The target is the HrpB1 protein from Comamonadaceae.

Target sequence: MTPKISRREVVAGLINLATKAVELELTDDAAEILQGARILRPRMVELDLLEGWICIQRGQVEECIRLMRNVEGSPTHWGMAKALMARCQRFMRDPAWRANAEEVLAGCTDPTALYLVQQLFAQAGDADGHTAGQDNASQESGETPDPQSTFRPRKFAPVDPLTNPFVFQLRA

Starting binder sequence: MPNRREFRDPDGNKKVVIEEDPDDPNIIRIELPDGEVYEFDFGSDKKIFQEILETLIELIPQLGFRKLIEVVFFLLLLLLVD

Here is the predicted structure of the unmutated complex.
């Protein structure tokens, strides 16, 4: 007697739906969907990442940093965690952001995390952002058709990537 | 007991109806506001839930995001409860 659908597939769909809510700036709706997903999979690291995005939209940068410390140990998501921490720390003018951002540049292959830290260096006015600016063209690949997933939020009037570079879908 | 539920926008003009087939609980029918009915067979164990979500997301302008969440959670009750 198994359910018609696995909890894993449900949570993946709820993450996609919450990501859509974040793109529409419906932050409270996104948080509610995330609560539902957390009931089904309480310790899923991808939920902590999405909650970090929600915290940033709410201006809760210290909460985001705290959440991302739970993600730093993930072999899959550590780079994104450090990129989000760096963004929050830079907003707080905490110089520790540079160490996190440089770890991402040195070891992370996630193009979203790399894009974020490259933008942080460019905004700080440091010369370290030169090679980062050349990778902006690669972020377009996330919109091409993808046989892995049928859930791709098409278009909304998306905000400037510098203001919301975290609209990319999390993998479940 | 019939597992059928209607979800309407605040003005009552546009609706989504979710109905479980009375003879085969793996079959879920979804009626969209334009009257079109889609039938999904969850017994095939495919990524049907993701396809339903993409379809429902296109209804955000008609129903609003809040009503969409209610539709999705009712669908999850049907799919997760044996």
């Amino acid at each position: 007697m198994t359910p018609k659908i696995s909890r894993r597939e449900v949570v993946a769909g709820l993450i996609n739906l919450a990501t859509k809510a974040v793109e529409l700036e419906l932050t409270d709706d996104a948080a509610e969907i995330l609560q539902g997903a957390r009931i089904l999979r309480p310790r899923m690291v991808e939920l902590d990442l999405l909650e970090g995005w929600i915290c940033i939209q709410r201006g809760q940068v210290e909460e985001c940093i705290r959440l991302m410390r739970n993600v730093e140990g993930s072999p899959t998501h550590w780079g994104m965690a450090k990129a989000l921490m760096a963004r929050c720390q830079r907003f707080m003018r905490d110089p520790a952001w540079r160490a996190n951002a440089e770890e991402v540049l040195a070891g992370c292959t996630d193009p979203t995390a790399l894009y974020l830290v490259q933008q942080l260096f460019a905004q700080a006015g440091d010369a370290d952002g030169h090679t980062a600016g050349q990778d902006n063209a690669s972020q377009e690949s996330g919109e091409t058709p993808d046989p892995q997933s049928t859930f791709r939020p098409r278009k909304f009037a998306p905000v400037d990537p510098l203001t919301n570079p975290f609209v990319f879908q999390l993998r479940a | 007991m019939p597992n059928r539920r209607e979800f309407r926008d605040p003005d009552g003009n546009k609706k989504v109806v979710i109905e479980e087939d009375p003879d085969d609980p793996n079959i879920i029918r979804i009626e969209l506001p334009d009257g079109e009915v889609y039938e999904f067979d969850f017994g095939s164990d495919k990524k049907i839930f993701q396809e339903i979500l993409e379809t429902l997301i296109e209804l955000i302008p008609q129903l609003g995001f809040r009503k969409l969440i209610e539709v999705v959670f009712f669908l999850l009750l049907l799919l997760l409860v044996d």

All structures and changes in binding described here are computed, and none has been measured.

## Design 1

Glu54Asn + Ile69Lys gives a predicted gain over the starting binder and becomes the current lead. Ile69, in the binder's second helix, rests against the target's Asp29 and Ile33, a greasy side chain beside an acid. Lysine keeps the Ile33 contact and adds salt bridges to the target's Asp29 and Glu32. In the first helix, Asn54 grazes the target's Asn16, where glutamate had no steady partner. The charge pairing is the likelier source of the gain, although the two substitutions are not separated.

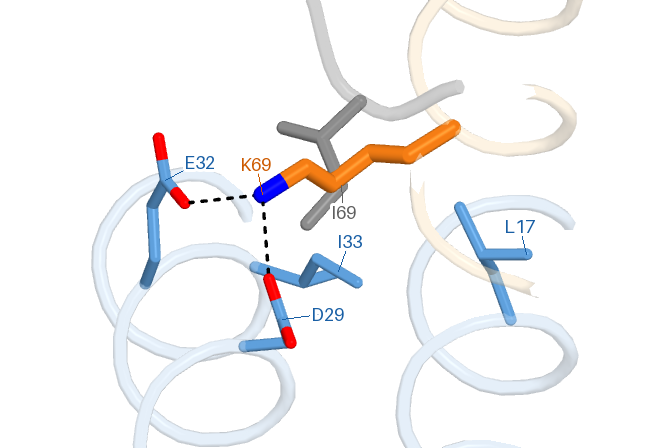
Ile69Lys beside the target's Leu17, Asp29, Glu32 and Ile33, with the old side chain gray, the new one orange and target residues blue. Dashes in these pictures mark polar contacts in a single prediction; a bond that most other predictions lack is treated as absent in the text.

## Design 2

Leu78Pro + Val81Ile is computed to be unfavorable, so the lead stands. Both original residues, at the end of the binder's second helix and just past it, brush the target's Lys4. Neither replacement holds a steady contact, and the binder's Leu79 also loses its packing on Lys4. Proline has no backbone NH and fits poorly in helices, so it may disturb this end of the binder.

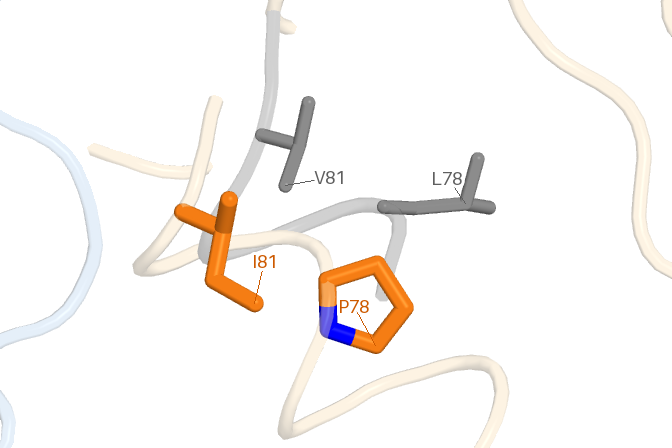
Leu78Pro + Val81Ile, with the old binder laid onto the new pose and no target residue near enough to draw.

## Design 3

With Pro25Thr + Lys46Glu, predicted affinity rises, and both substitutions are carried forward. Each lies in a binder loop. Pro25 only skims the target's Lys4, whereas Thr25 makes a backbone hydrogen bond to it, perhaps because the loop is freer without proline. Position 46 gives up a faint contact with the target's Glu9. The new hydrogen bond is the visible benefit, but its share of the gain is unknown.

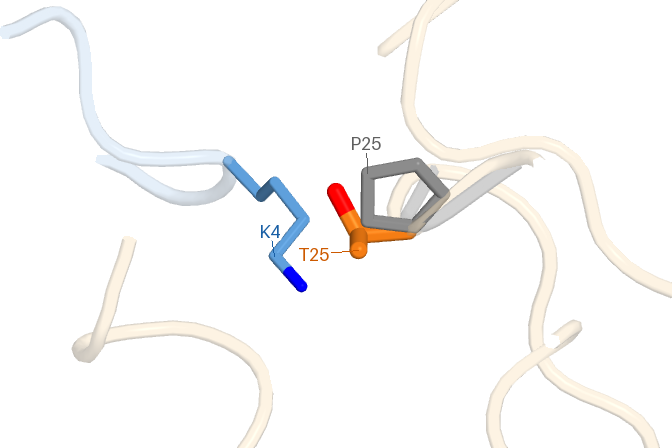
Pro25Thr near the target's Lys4, with the old binder laid onto the new pose.

## Design 4

Phe65Tyr + Leu79Phe scores below the current lead in the prediction. Phe65, in the binder's second helix, lies across the target's Leu17, Lys20, Ala21, Leu26, Asp29 and Ile33. Tyrosine adds a hydrogen bond to the backbone of Leu17 and reaches Leu24, but lets go of Ile33. A hydroxyl may be awkward in this largely hydrophobic pocket. Farther along the helix, Phe79 keeps the target's Ile5 but loses Lys4, and the binder's Leu78 loses a backbone hydrogen bond to Lys4. Either site could account for the loss.

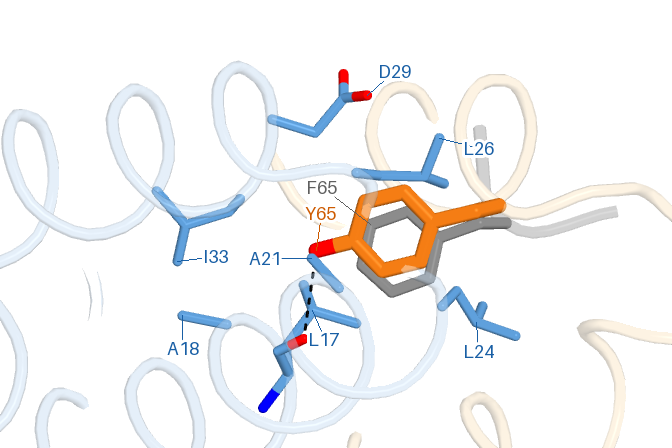
Phe65Tyr among the target's Leu17, Ala18, Ala21, Leu24, Leu26, Asp29 and Ile33.

## Design 5

Lys47His + Leu53Val is computed to be favorable and takes over as the current lead. In the binder's first helix, Leu53 covers the target's Gly13 and Asn16. Valine stays on Gly13 and trades Asn16 for the hydrophobic Leu17. The binder's Gln50 and Ile57 also pick up packing on the target's Ala12 and Leu17, respectively. Glycine leaves a flat spot on a helix, and a shorter side chain opposite it may let the helices nest more closely. Loop position 47 only grazes the target's Glu9, before and after.

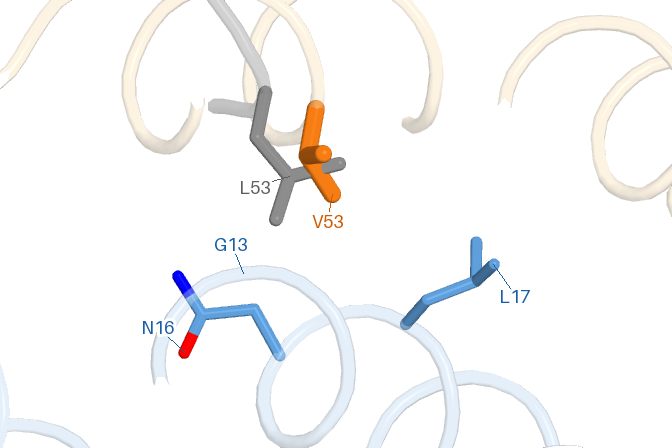
Leu53Val facing the target's Gly13, Asn16 and Leu17.

## Design 6

Gln50Val + Leu80Phe leaves predicted affinity about level, and neither is kept. Valine in the binder's first helix packs on the target's Ala12 just as glutamine does. At the end of the second helix, Phe80 settles on the target's Ile5 and Val10, which leucine scarcely reaches. That extra hydrophobic contact brings no net computed benefit in this pairing.

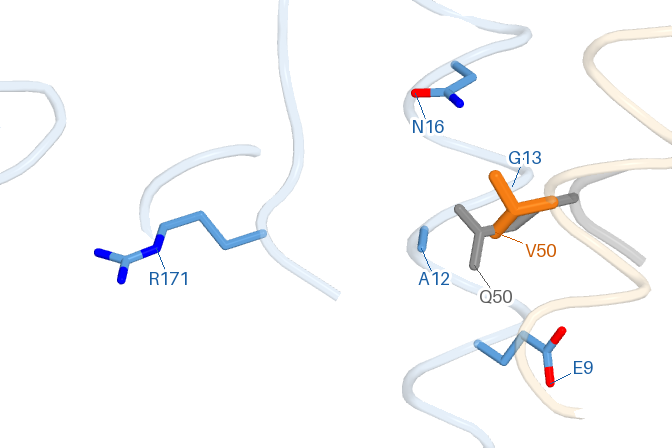
Gln50Val with the target's Glu9, Ala12, Gly13, Asn16 and Arg171.

## Design 7

For His47Met + Lys69Gln the result is a predicted loss. Met47 gains a backbone hydrogen bond to the target's Glu9, but neutral Gln69 keeps only the packing on Ile33, giving up both of lysine's salt bridges. The binder's Arg66 shifts from packing on the target's Asp29 to a salt bridge with Glu32, and its Phe65 loses the target's Lys20. The missing charge at 69 seems to outweigh the new bonds.

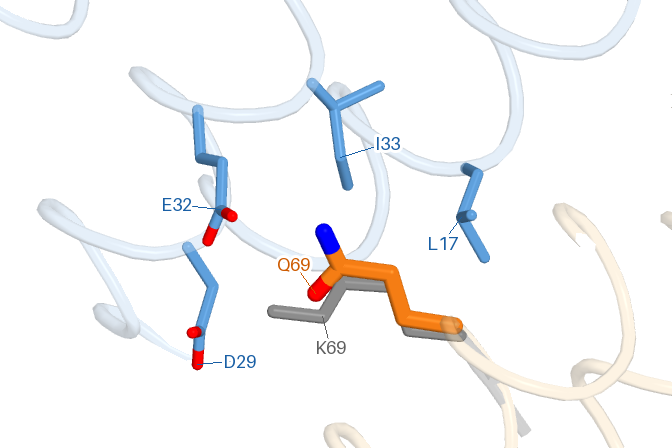
Lys69Gln beside the target's Leu17, Asp29, Glu32 and Ile33.

## Design 8

Ile48Val + Lys69Leu also scores below the current lead in the prediction. Like glutamine, Leu69 touches the target's Ile33 but cannot pair with Asp29 or Glu32, and the binder's Arg66 and Phe65 adjust as before. A hydrophobic side chain appears to serve only part of this site. Val48, at the start of the first helix, also lacks the backbone hydrogen bond that Ile48 makes to the target's Glu9, which may add to the cost.

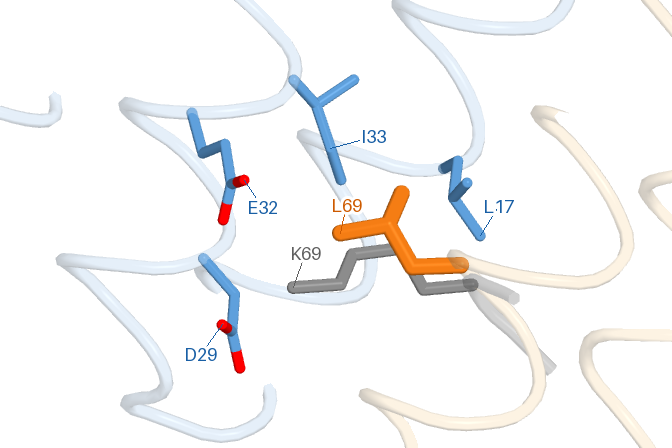
Lys69Leu with the target's Leu17, Asp29, Glu32 and Ile33.

## Design 9

Phe42Trp + Leu78Met lowers predicted affinity. In a binder loop, tryptophan skims the target's Lys4 and Ile5 much as phenylalanine does, so the larger ring adds no contact. Met78 loses the backbone hydrogen bond from Leu78 to the target's Lys4. Methionine has the same backbone groups as leucine, so any effect on that bond is presumably indirect, through how the helix end sits.

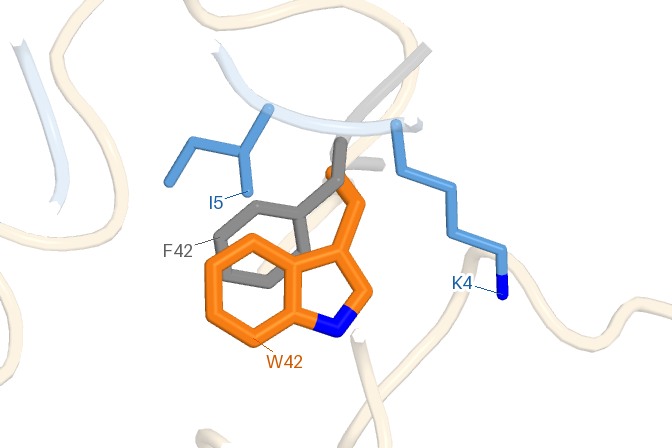
Phe42Trp near the target's Lys4 and Ile5.

## Design 10

Phe42Trp + Asn54Tyr is computed to be unfavorable. Locally the contacts look good: Trp42 now packs on the target's Lys4, and Tyr54 keeps asparagine's hydrogen bond to the target's Asn16 while adding packing. Elsewhere, however, the binder's Lys69 stops packing on Glu32, and its Leu78 again loses the bond to Lys4. That bond disappears in both designs containing Trp42, which casts suspicion on the tryptophan without isolating it.

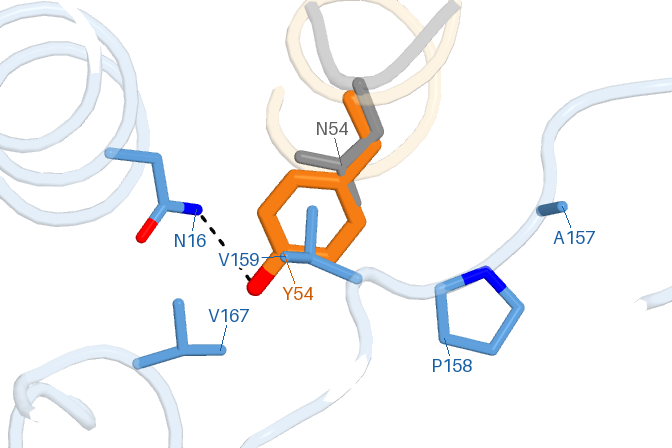
Asn54Tyr with the target's Asn16, Ala157, Pro158, Val159 and Val167, the old binder laid onto the new pose.

## Design 11

Glu46Lys + Phe65Val produces a large predicted loss, and the binder can no longer be placed reliably on the target. There are therefore no new contacts to read. Lys46 merely restores a loop residue that the starting binder tolerates, so Phe65Val is the stronger suspect. In the current lead, that ring spans the target's Leu17, Lys20, Ala21, Leu24, Leu26, Asp29 and Ile33, and valine is probably much too small to fill the space.

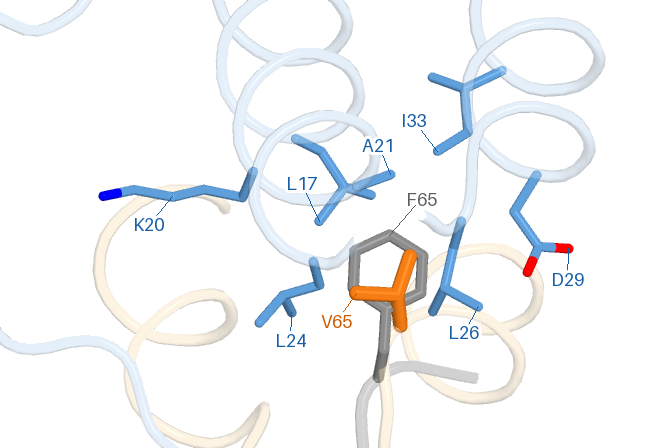
Phe65Val with the target's Leu17, Lys20, Ala21, Leu24, Leu26, Asp29 and Ile33.

## Design 12

With Asn54Arg + Lys69Leu, predicted affinity falls and the binder shifts on the target. Arg54 only brushes the target's Asn16, losing asparagine's hydrogen bond. Leu69 again retains Ile33 without the salt bridges to Asp29 and Glu32. Lys69 has now been replaced alongside different partner substitutions, with a predicted loss each time, which strengthens the inference that its charge matters.

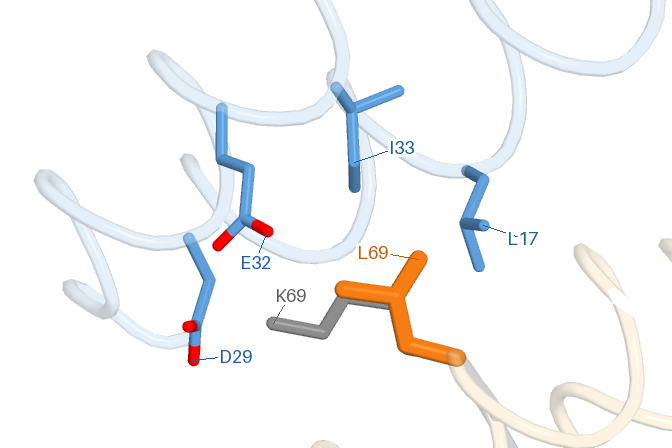
Lys69Leu next to the target's Leu17, Asp29, Glu32 and Ile33.

## Design 13

Glu20Met + Phe49Asp scores far below the current lead, and the prediction yields no trustworthy arrangement of the complex. Glu20, on the binder's second strand, normally forms a salt bridge with the target's Lys4, which methionine cannot do. Phe49, in the first helix, covers the target's Ile5, Glu9, Val10 and Gly13. Aspartate would put a small, negative side chain on that mostly nonpolar patch, next to another acid. Either change could be damaging, and the pair cannot tell them apart.

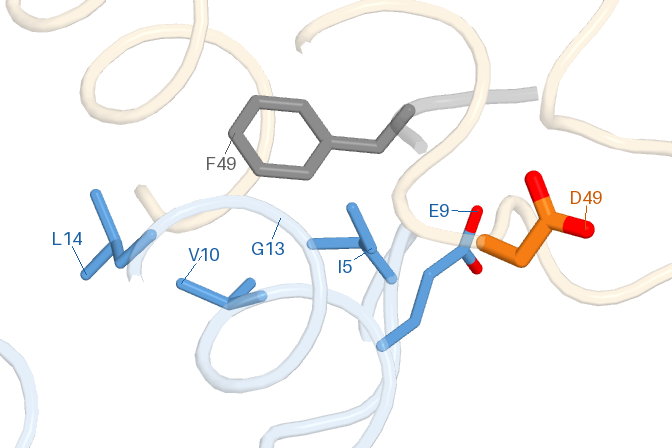
Phe49Asp laid onto the earlier design's pose, with the target's Ile5, Glu9, Val10, Gly13 and Leu14.

## Design 14

Gln50Thr + Phe73Tyr brings a predicted gain and becomes the current lead. Thr50 keeps the packing on the target's Ala12 and adds a backbone hydrogen bond to Glu9. In the binder's second helix, Phe73 lies only loosely against the target's Leu14, Glu32 and Ile33, whereas tyrosine hydrogen bonds to Glu32. Unlike the hydroxyl tried at position 65, this one meets a carboxylate, a strong acceptor. Both substitutions may contribute.

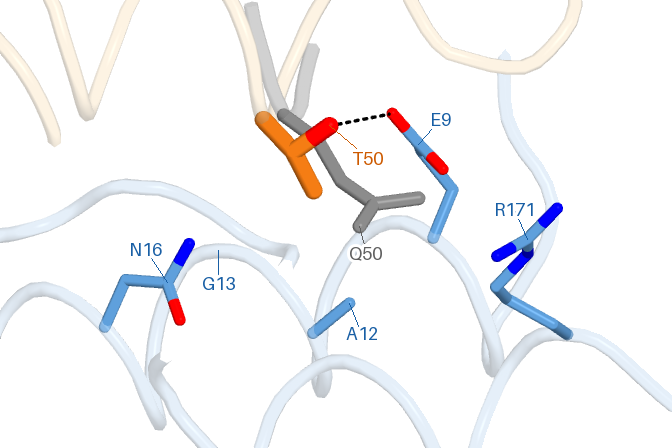
Gln50Thr with the target's Glu9, Ala12, Gly13, Asn16 and Arg171.

## Design 15

Lys67Val + Leu68Ile is computed to be roughly neutral and is not carried forward. Both positions lie in the binder's second helix without a steady target contact, and afterward only Ile68 grazes the target's Leu17. The binder's Ile60 loses its packing on Lys20 and Leu24, and its Phe65 loses Leu24. The contacts do not explain why those losses cost so little.

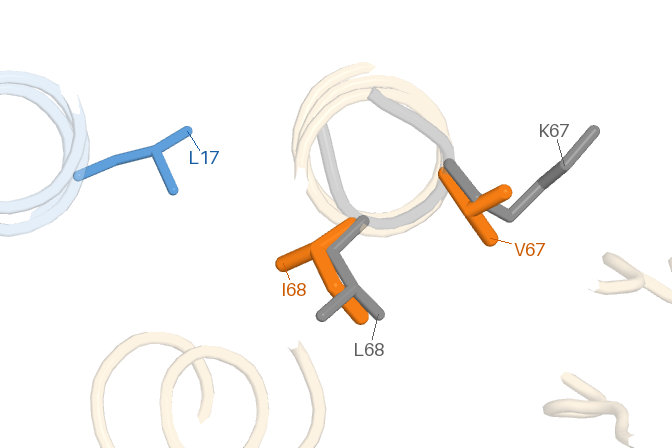
Lys67Val + Leu68Ile near the target's Leu17.

## Design 16

Tyr38Arg + Glu58Asp makes no clear difference to predicted affinity, so the lead stands. Position 38, on the binder's fourth strand, and position 58, in its first helix, have no steady target contact before or after. The added positive charge finds no partner on the target, which probably explains the flat result.

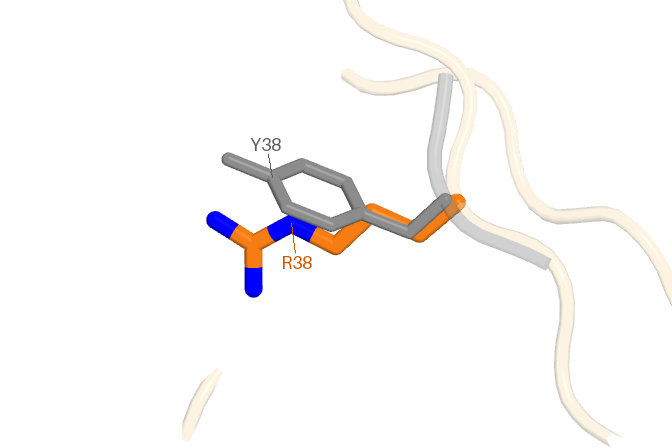
Tyr38Arg, with no target residue close enough to draw.

## The resulting binder

Design 14 is the best overall, with a confidently modelled interface and a large predicted gain over the start. It carries Pro25Thr + Lys46Glu + Lys47His + Gln50Thr + Leu53Val + Glu54Asn + Ile69Lys + Phe73Tyr.

Final binder sequence: MPNRREFRDPDGNKKVVIEEDPDDTNIIRIELPDGEVYEFDFGSDEHIFTEIVNTLIELIPQLGFRKLKEVVYFLLLLLLVD

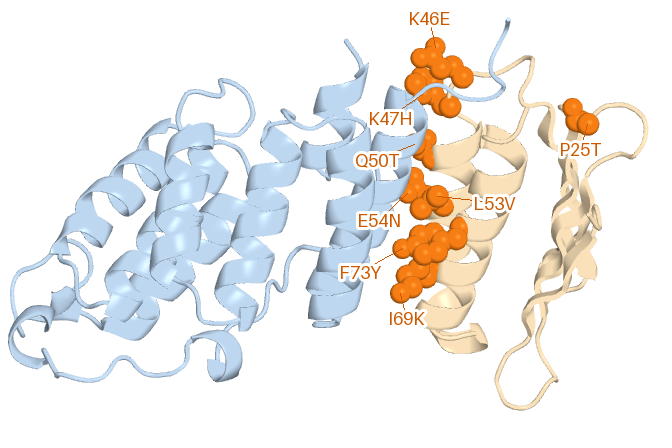
The whole final complex, with the target pale blue, the binder pale orange and side chains that differ from the start as orange spheres.

## What the target asks of a binder

The predictions favor hydrophobic cover along the target's N-terminal helices, anchored by phenylalanines at binder positions 49 and 65. Phe49 covers the target's Ile5, Val10 and Gly13, and Phe65 fills the pocket around Leu17, Ala21, Leu26 and Ile33. Between them, a compact Val53 suits the target's Gly13, while the binder's Ile57, Ile60, Val72 and Leu76 extend the packing.

Around this core, the models favor matched polar groups. The target's acidic Asp29 and Glu32 pair with the binder's Lys69, supported by Arg66 and Tyr73. Small polar residues at binder positions 50 and 54 hydrogen bond to the target's Glu9 and Asn16. The target's Lys4 is held by the binder's Glu20, Thr25 and Leu78, with Leu79 packed alongside.

Since substitutions come in pairs, each individual preference remains an inference. With that caution, the predictions argue against shrinking Phe65, putting an acid at 49, removing the charge at 69, adding bulk at 42, or disturbing the helix end at 78 and 79.